The target is a type II toxin-antitoxin system RelE/ParE family toxin from Capnocytophaga.

Target sequence: MDTLKIVWLPQARIQFHEIITYWAEELESVSYVQKIREDVQRVLEILKFSPRIGRTVEDTNEEVRRVTILRNYSIFYKWVEDYHEIQIIAFWDNRNDPNKLDLSY

Starting nanobody, numbered sequentially along the chain: EVQLVESGGGLVQAGGSLGLSCSASGLTSSIIFMGWYRQAPGKQREFVARIFSSGRKKYADTVKGRFTISRDNAKNTVYLQMNSLKPEDTAVYYCSSLTIDGEYYWGQGTLVTVSS

Predicted structure:
Amino acid sequence: MDTLKIVWLPQARIQFHEIITYWAEELESVSYVQKIREDVQRVLEILKFSPRIGRTVEDTNEEVRRVTILRNYSIFYKWVEDYHEIQIIAFWDNRNDPNKLDLSY
Amino acid sequence: EVQLVESGGGLVQAGGSLGLSCSASGLTSSIIFMGWYRQAPGKQREFVARIFSSGRKKYADTVKGRFTISRDNAKNTVYLQMNSLKPEDTAVYYCSSLTIDGEYYWGQGTLVTVSS
């Protein structure tokens, strides 16, 4: 079985980097940053084989799916079959103002 | 391949000084910080010092006032100046780096021995 390719779109990459940087600067230990990265990596590996595990997001014409990690963060993604890809469109802190979340791509 | 390479370790008398350096190569993303940990025989690895890309520095309480961390403006090289060394500072010193992607790297370590 061929695995899907993970592609981080620019918004999602920036959001992920901002969250990692914030906690790396805020905490003495790197353990929470490492936990975020490990759980993200684990979810991405699952998505390569099982792209439908995320819940569909309302008002995206069933194109966008969501997986929550550590209860605090969400990975928003599209499964683009023609390109054999999972496109990561947002990495979101669930405590942020949901009106600022942009899922249009 | 990412590599962190320490240098500068050696034998020094108590009260003396020693400078360590670490160069990072092969990184594919920006560094959030570089720093130093140490591990004495039979003990857990402990934090020593860290310098962030912003220039902000953090030190363990056991080394404050004696150790100074700095970096080259050209980046990817970090230094640890160790003054007023004590036998308790004897350890393998490891360079570490955290990238903006959350990747955490370690060097192989350099031995510092402080004799009484």

All structures and binding changes here are computed predictions, and none has been checked by measurement.

## Mutant 1: K58R

Q: Suppose the binder carried K58R in CDR2. Would it be predicted to bind more poorly?

A: No, about as well as before. K58 only grazes target E25 and E28, whereas arginine hydrogen-bonds to the E25 backbone. Binder E103 loses its salt bridge to target R37, perhaps offsetting the gain. The starting design remains the parent sequence, the best so far.

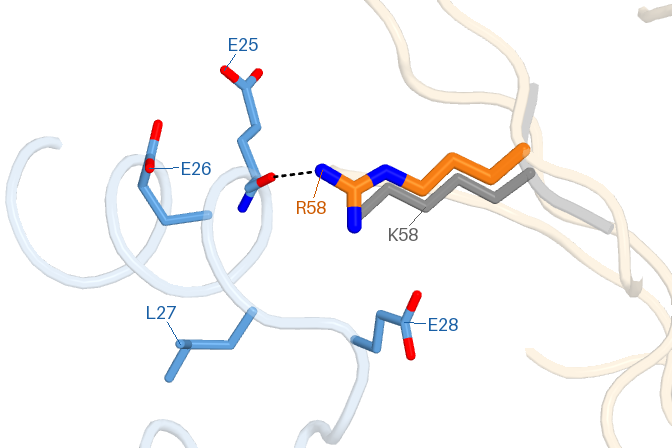
K58R near target E25 and E28, with the old side chain gray, the new one orange and target residues blue. In every panel, a dashed line is a polar contact in that particular model; the text follows the consensus of the predictions, so the two can differ.

## Mutant 2: D101L

Q: In what direction, if any, would D101L in CDR3 move predicted binding?

A: Downward. Aspartate hydrogen-bonds to target H17, which leucine's hydrocarbon side chain cannot do. A new backbone hydrogen bond to target R37 apparently fails to compensate, and the edit is dropped.

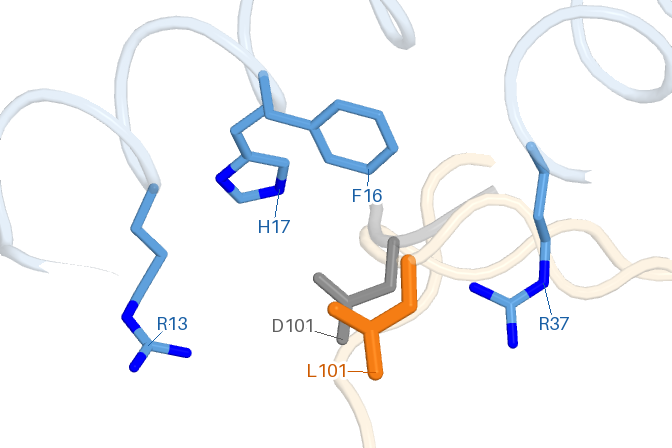
D101L with target R13, F16, H17 and R37.

## Mutant 3: R50L

Q: Assume R50L were introduced in CDR2. Is binding predicted to drop?

A: Yes, steeply. Arginine hydrogen-bonds to the backbone of E28 in a target loop. With leucine, the binder cannot be placed reliably, so any role for lost reach or charge is only an inference. R50 stays.

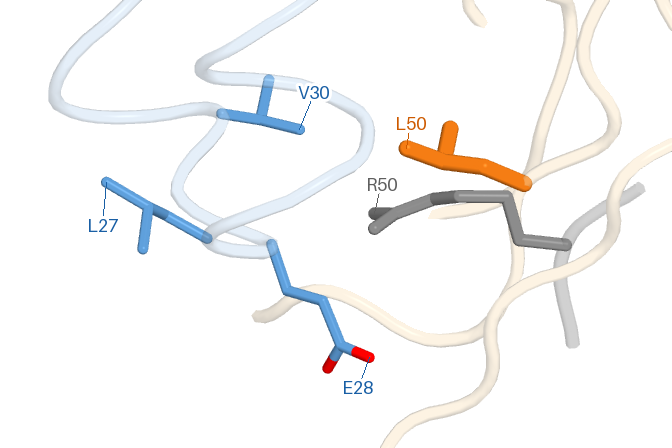
R50L beside target L27, E28 and V30.

## Mutant 4: D101A

Q: Suppose D101A were present. Would the modelled binder become a poorer one?

A: Yes. Like leucine, alanine gives up the hydrogen bond to target H17 and reaches target R37 only through its backbone. Binder E103 also loses its salt bridge to R37. The shared result suggests that the H17 bond matters, and D101 is retained.

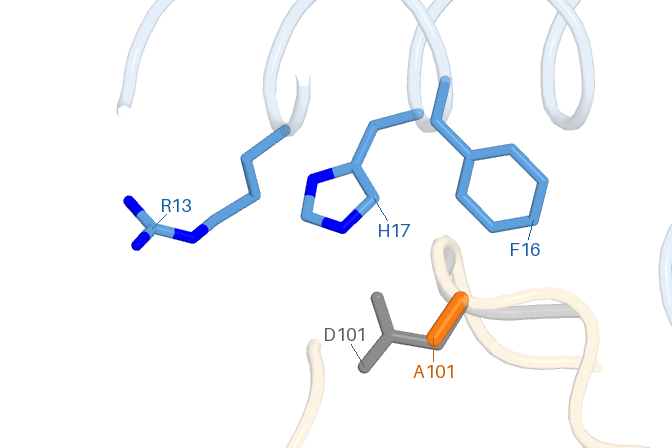
D101A with target R13, F16 and H17.

## Mutant 5: I32Y

Q: Which way, if at all, would I32Y in CDR1 shift computed binding?

A: Far downward. Isoleucine rests against I20, T21 and A24 on a target helix. Tyrosine yields no dependable model of the complex, possibly because its ring is too bulky for this spot. The edit is discarded.

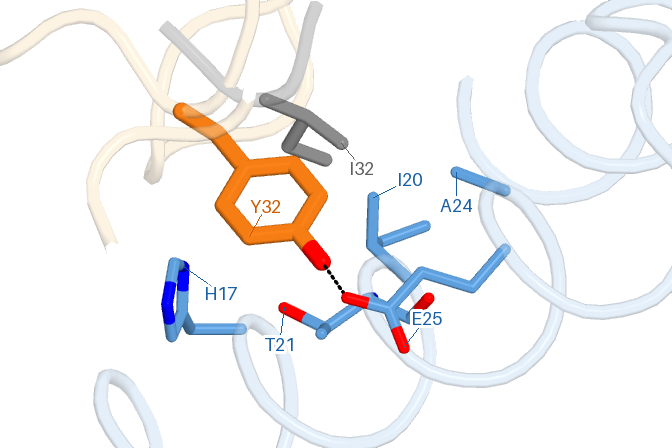
I32Y facing target I20, T21 and A24.

## Mutant 6: L98F

Q: Assume L98F were introduced in CDR3. Is binding expected to fall?

A: Yes, sharply. Leucine makes a hydrophobic contact with target V33, while the mutant's placement is uncertain. Phenylalanine is hydrophobic too, so size or shape is the likelier problem. The parent sequence keeps L98.

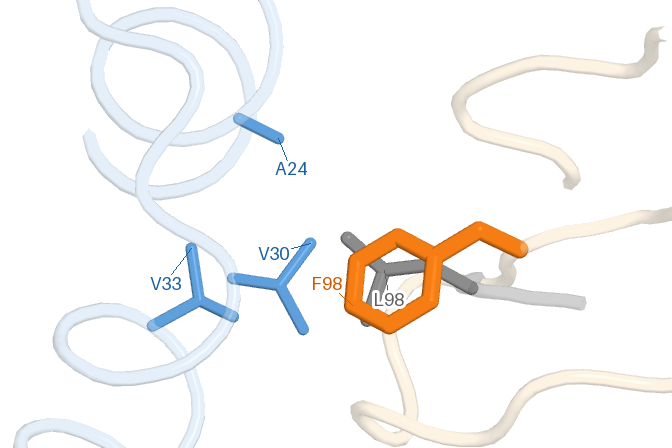
L98F near target A24, V30 and V33.

## Mutant 7: G102A

Q: Suppose CDR3 carried G102A. Would predicted binding be poorer?

A: No, better. Glycine only brushes target I20, V33 and R37, whereas alanine sits against F16, I20 and R37. Its methyl group plausibly fills a small gap and may also steady the loop. This mutant becomes the parent sequence.

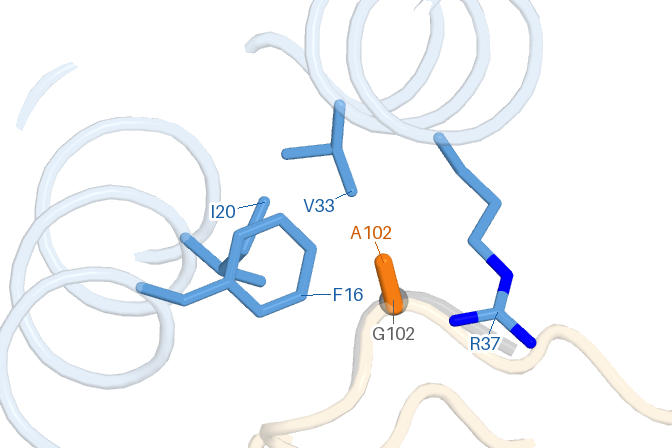
G102A among target F16, I20, V33 and R37.

## Mutant 8: I100N

Q: In what direction, if any, would I100N in CDR3 move modelled binding?

A: In neither; it stays about level. Both isoleucine and the polar asparagine lie against target H17, so this contact seems not to require a hydrophobic side chain. The edit is not carried forward.

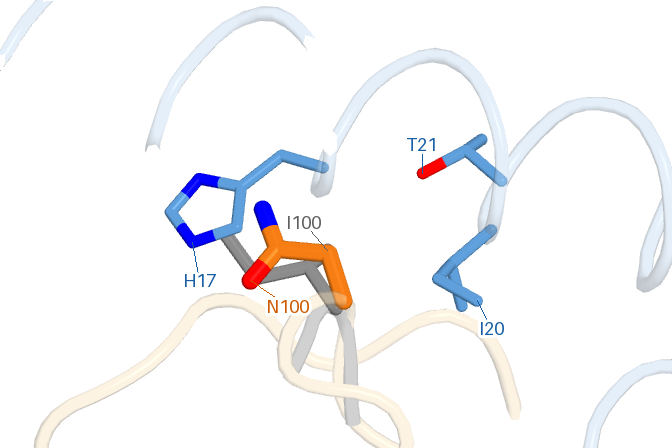
I100N with target H17, I20 and T21.

## Mutant 9: D101W

Q: Assume D101W were introduced. Is binding predicted to drop?

A: No, it is predicted to rise. In the parent sequence, D101 hydrogen-bonds to target H17 and, through its backbone, to R37. Tryptophan preserves both bonds and spreads its rings against W8 on a target strand and R13, F16 and H17 on a helix. Its ring NH can donate a hydrogen bond, so it seems to add buried surface without sacrificing polar contact.

Elsewhere, binder R56 gains a salt bridge to target E25, and binder A102 loses contact with target F16. The parent sequence now carries G102A+D101W.

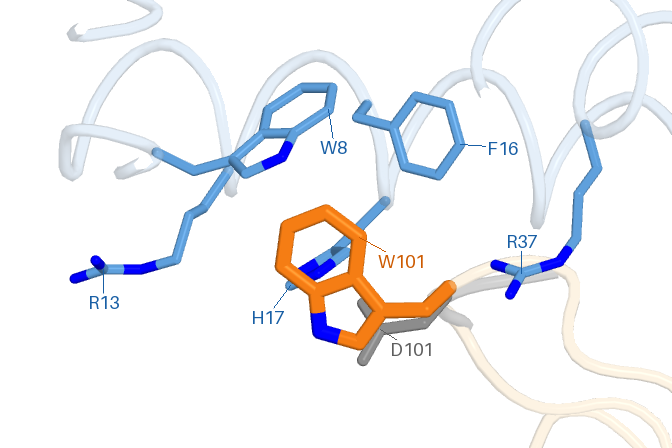
D101W with target W8, R13, F16, H17 and R37.

## Mutant 10: F33L

Q: Suppose F33L were present in CDR1. Would this be a poorer binder in the predictions?

A: Yes. Phenylalanine presses against target V30, while leucine hardly reaches V30 or A24. Binder I32 also loses target T21 and A24, suggesting that the ring helps seat its neighbour. Binder R56 gains some packing against target E25, but the edit is set aside.

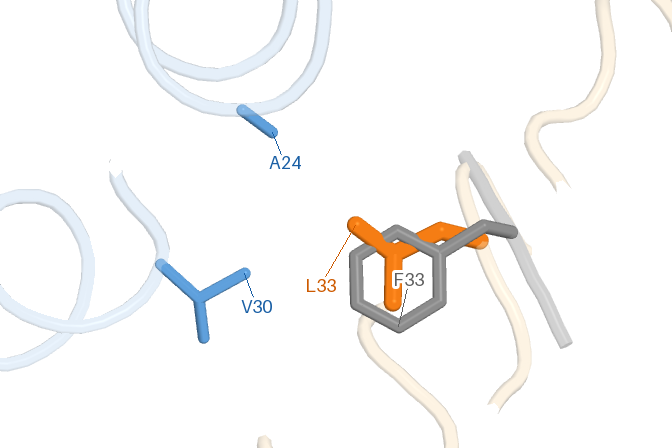
F33L beside target A24 and V30.

## Mutant 11: Y104F

Q: Which way, if at all, would Y104F in CDR3 move predicted binding?

A: It stays roughly put. Tyrosine contacts target V30 and Q34, and phenylalanine keeps only V30. The hydroxyl and the Q34 contact therefore appear dispensable. The parent sequence is unchanged.

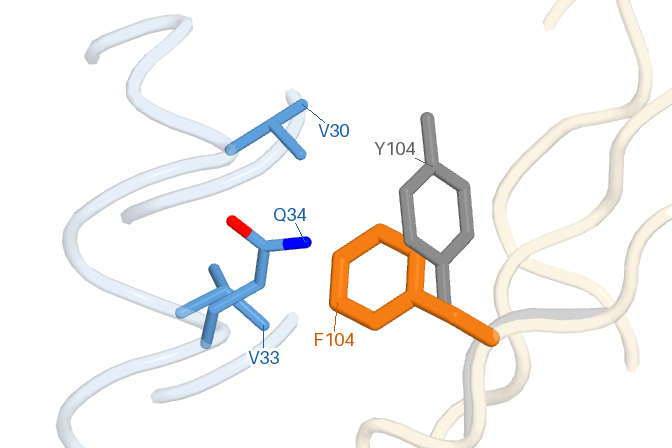
Y104F near target V30, V33 and Q34.

## Mutant 12: F33I

Q: Assume F33I were introduced. Is computed binding lower?

A: Yes. Isoleucine contacts target A24 in place of V30. Binder I32 again loses target T21 and A24, and binder R56 loses its salt bridge to target E25. Neither smaller aliphatic side chain seems able to stand in for the ring, so F33 stays.

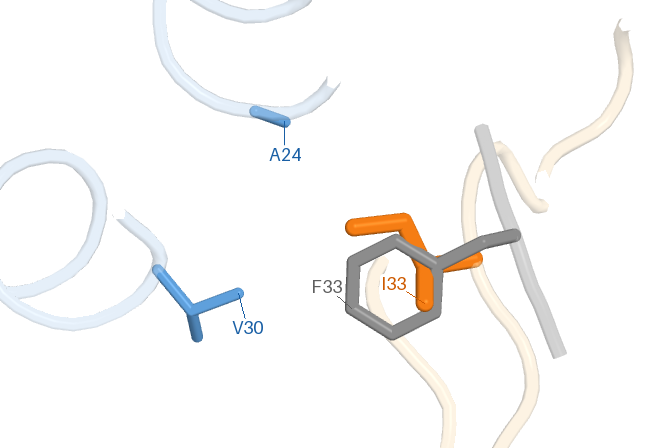
F33I beside target A24 and V30.

## Mutant 13: W101F

Q: Suppose W101F were present. Would the binder be expected to bind more poorly?

A: Yes, far more poorly. Phenylalanine keeps the backbone bond to target R37 but loses the H17 hydrogen bond and the packing against W8, R13, F16 and H17. Binder A102 regains target F16, while I32 loses target A24 and R56 its salt bridge to target E25.

An aromatic ring alone seems insufficient, although tryptophan's size and its hydrogen bond cannot be separated here. W101 is kept.

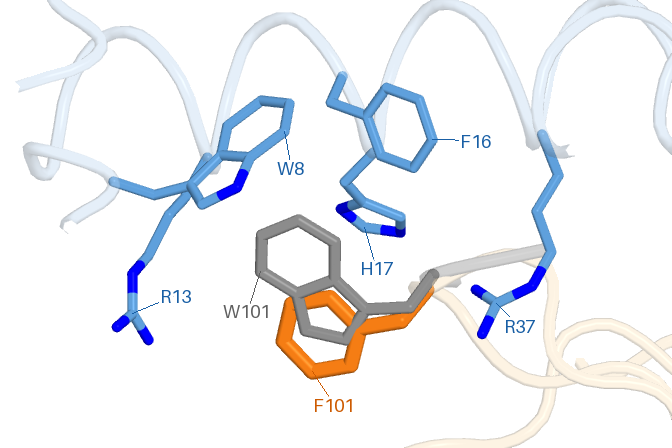
W101F with target W8, R13, F16, H17 and R37.

## Mutant 14: T99I

Q: In what direction, if any, would T99I in CDR3 move modelled binding?

A: Steeply downward. Threonine only skims target I20, and isoleucine makes no lasting contact. Binder I32 loses target A24, and binder S54 and R56 lose hydrogen bonds to target E25. In exchange, binder F33 meets A24, while R50 and K58 bond to the target backbone at E28 and E25, respectively.

The local contacts do not explain so large a fall; threonine may help shape CDR3. The edit is rejected.

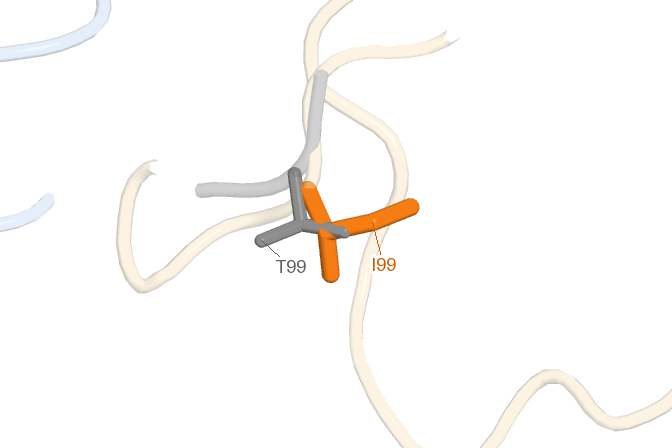
T99I, with no target residue close enough to be drawn.

## Mutant 15: K58P

Q: Assume K58P were introduced. Is binding predicted to drop?

A: No, it is predicted to stay about level. In this parent sequence, K58 lies against target E28 and forms a salt bridge with it, whereas proline makes no stable contact. Binder R56 also loses its bridge to E28, while R50 gains a hydrogen bond to that residue's backbone. These salt bridges appear expendable, and the edit is not adopted.

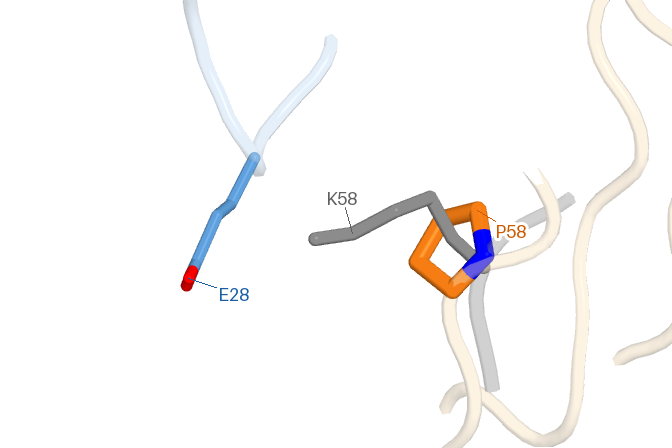
K58P near target E28.

## Mutant 16: R56F

Q: Suppose CDR2 carried R56F. Would predicted binding be poorer?

A: Yes. Arginine hydrogen-bonds to the target's E25 backbone and forms salt bridges with E25 and E28. Phenylalanine merely leans on E25, and an uncharged ring probably suits this acidic patch less well.

Binder I32, S54 and K58 also lose contacts with target A24, E25 and E28, respectively. New contacts from binder F33, F47 and R50 to target A24, E28 and the L27 backbone apparently do not compensate. R56 stays.

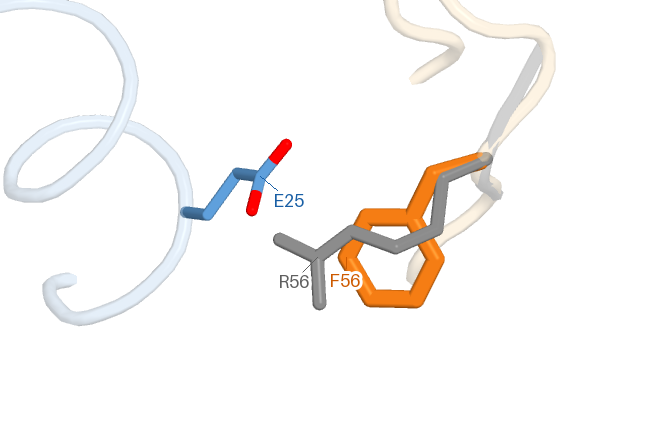
R56F beside target E25, with the old binder laid onto the new pose.

## What this target wants from a binder

The best design overall carries G102A+D101W. Its interface is confidently modelled, and it is predicted to bind far better than the starting nanobody.

Final sequence: EVQLVESGGGLVQAGGSLGLSCSASGLTSSIIFMGWYRQAPGKQREFVARIFSSGRKKYADTVKGRFTISRDNAKNTVYLQMNSLKPEDTAVYYCSSLTIWAEYYWGQGTLVTVSS

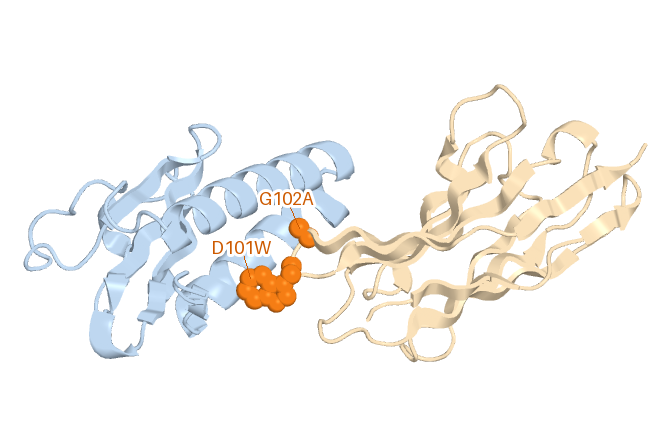
The whole final complex, with the target pale blue, the binder pale orange and the side chains that differ from the start as orange spheres.

In CDR3, the predictions favor tryptophan at 101, covering target W8, R13, F16 and H17 while hydrogen-bonding to H17, and alanine at 102 against target I20 and R37. Along the target's helices they favor binder I32 against I20, T21 and A24, the F33 ring against V30, and L98 against V33. At the acidic E25 and E28 they favor arginine at binder 56, with S54 hydrogen-bonding to E25 and F52 resting against it.

Binder R50 and T99 look worth keeping, although neither has a steady contact in the final model. Position 58 tolerates arginine or proline, 100 asparagine and 104 phenylalanine.

The predictions argue against bulky aromatics at 32 and 98, smaller aliphatics at 33, leucine at 50, phenylalanine at 56, isoleucine at 99, and side chains at 101 that cannot hydrogen-bond to target H17.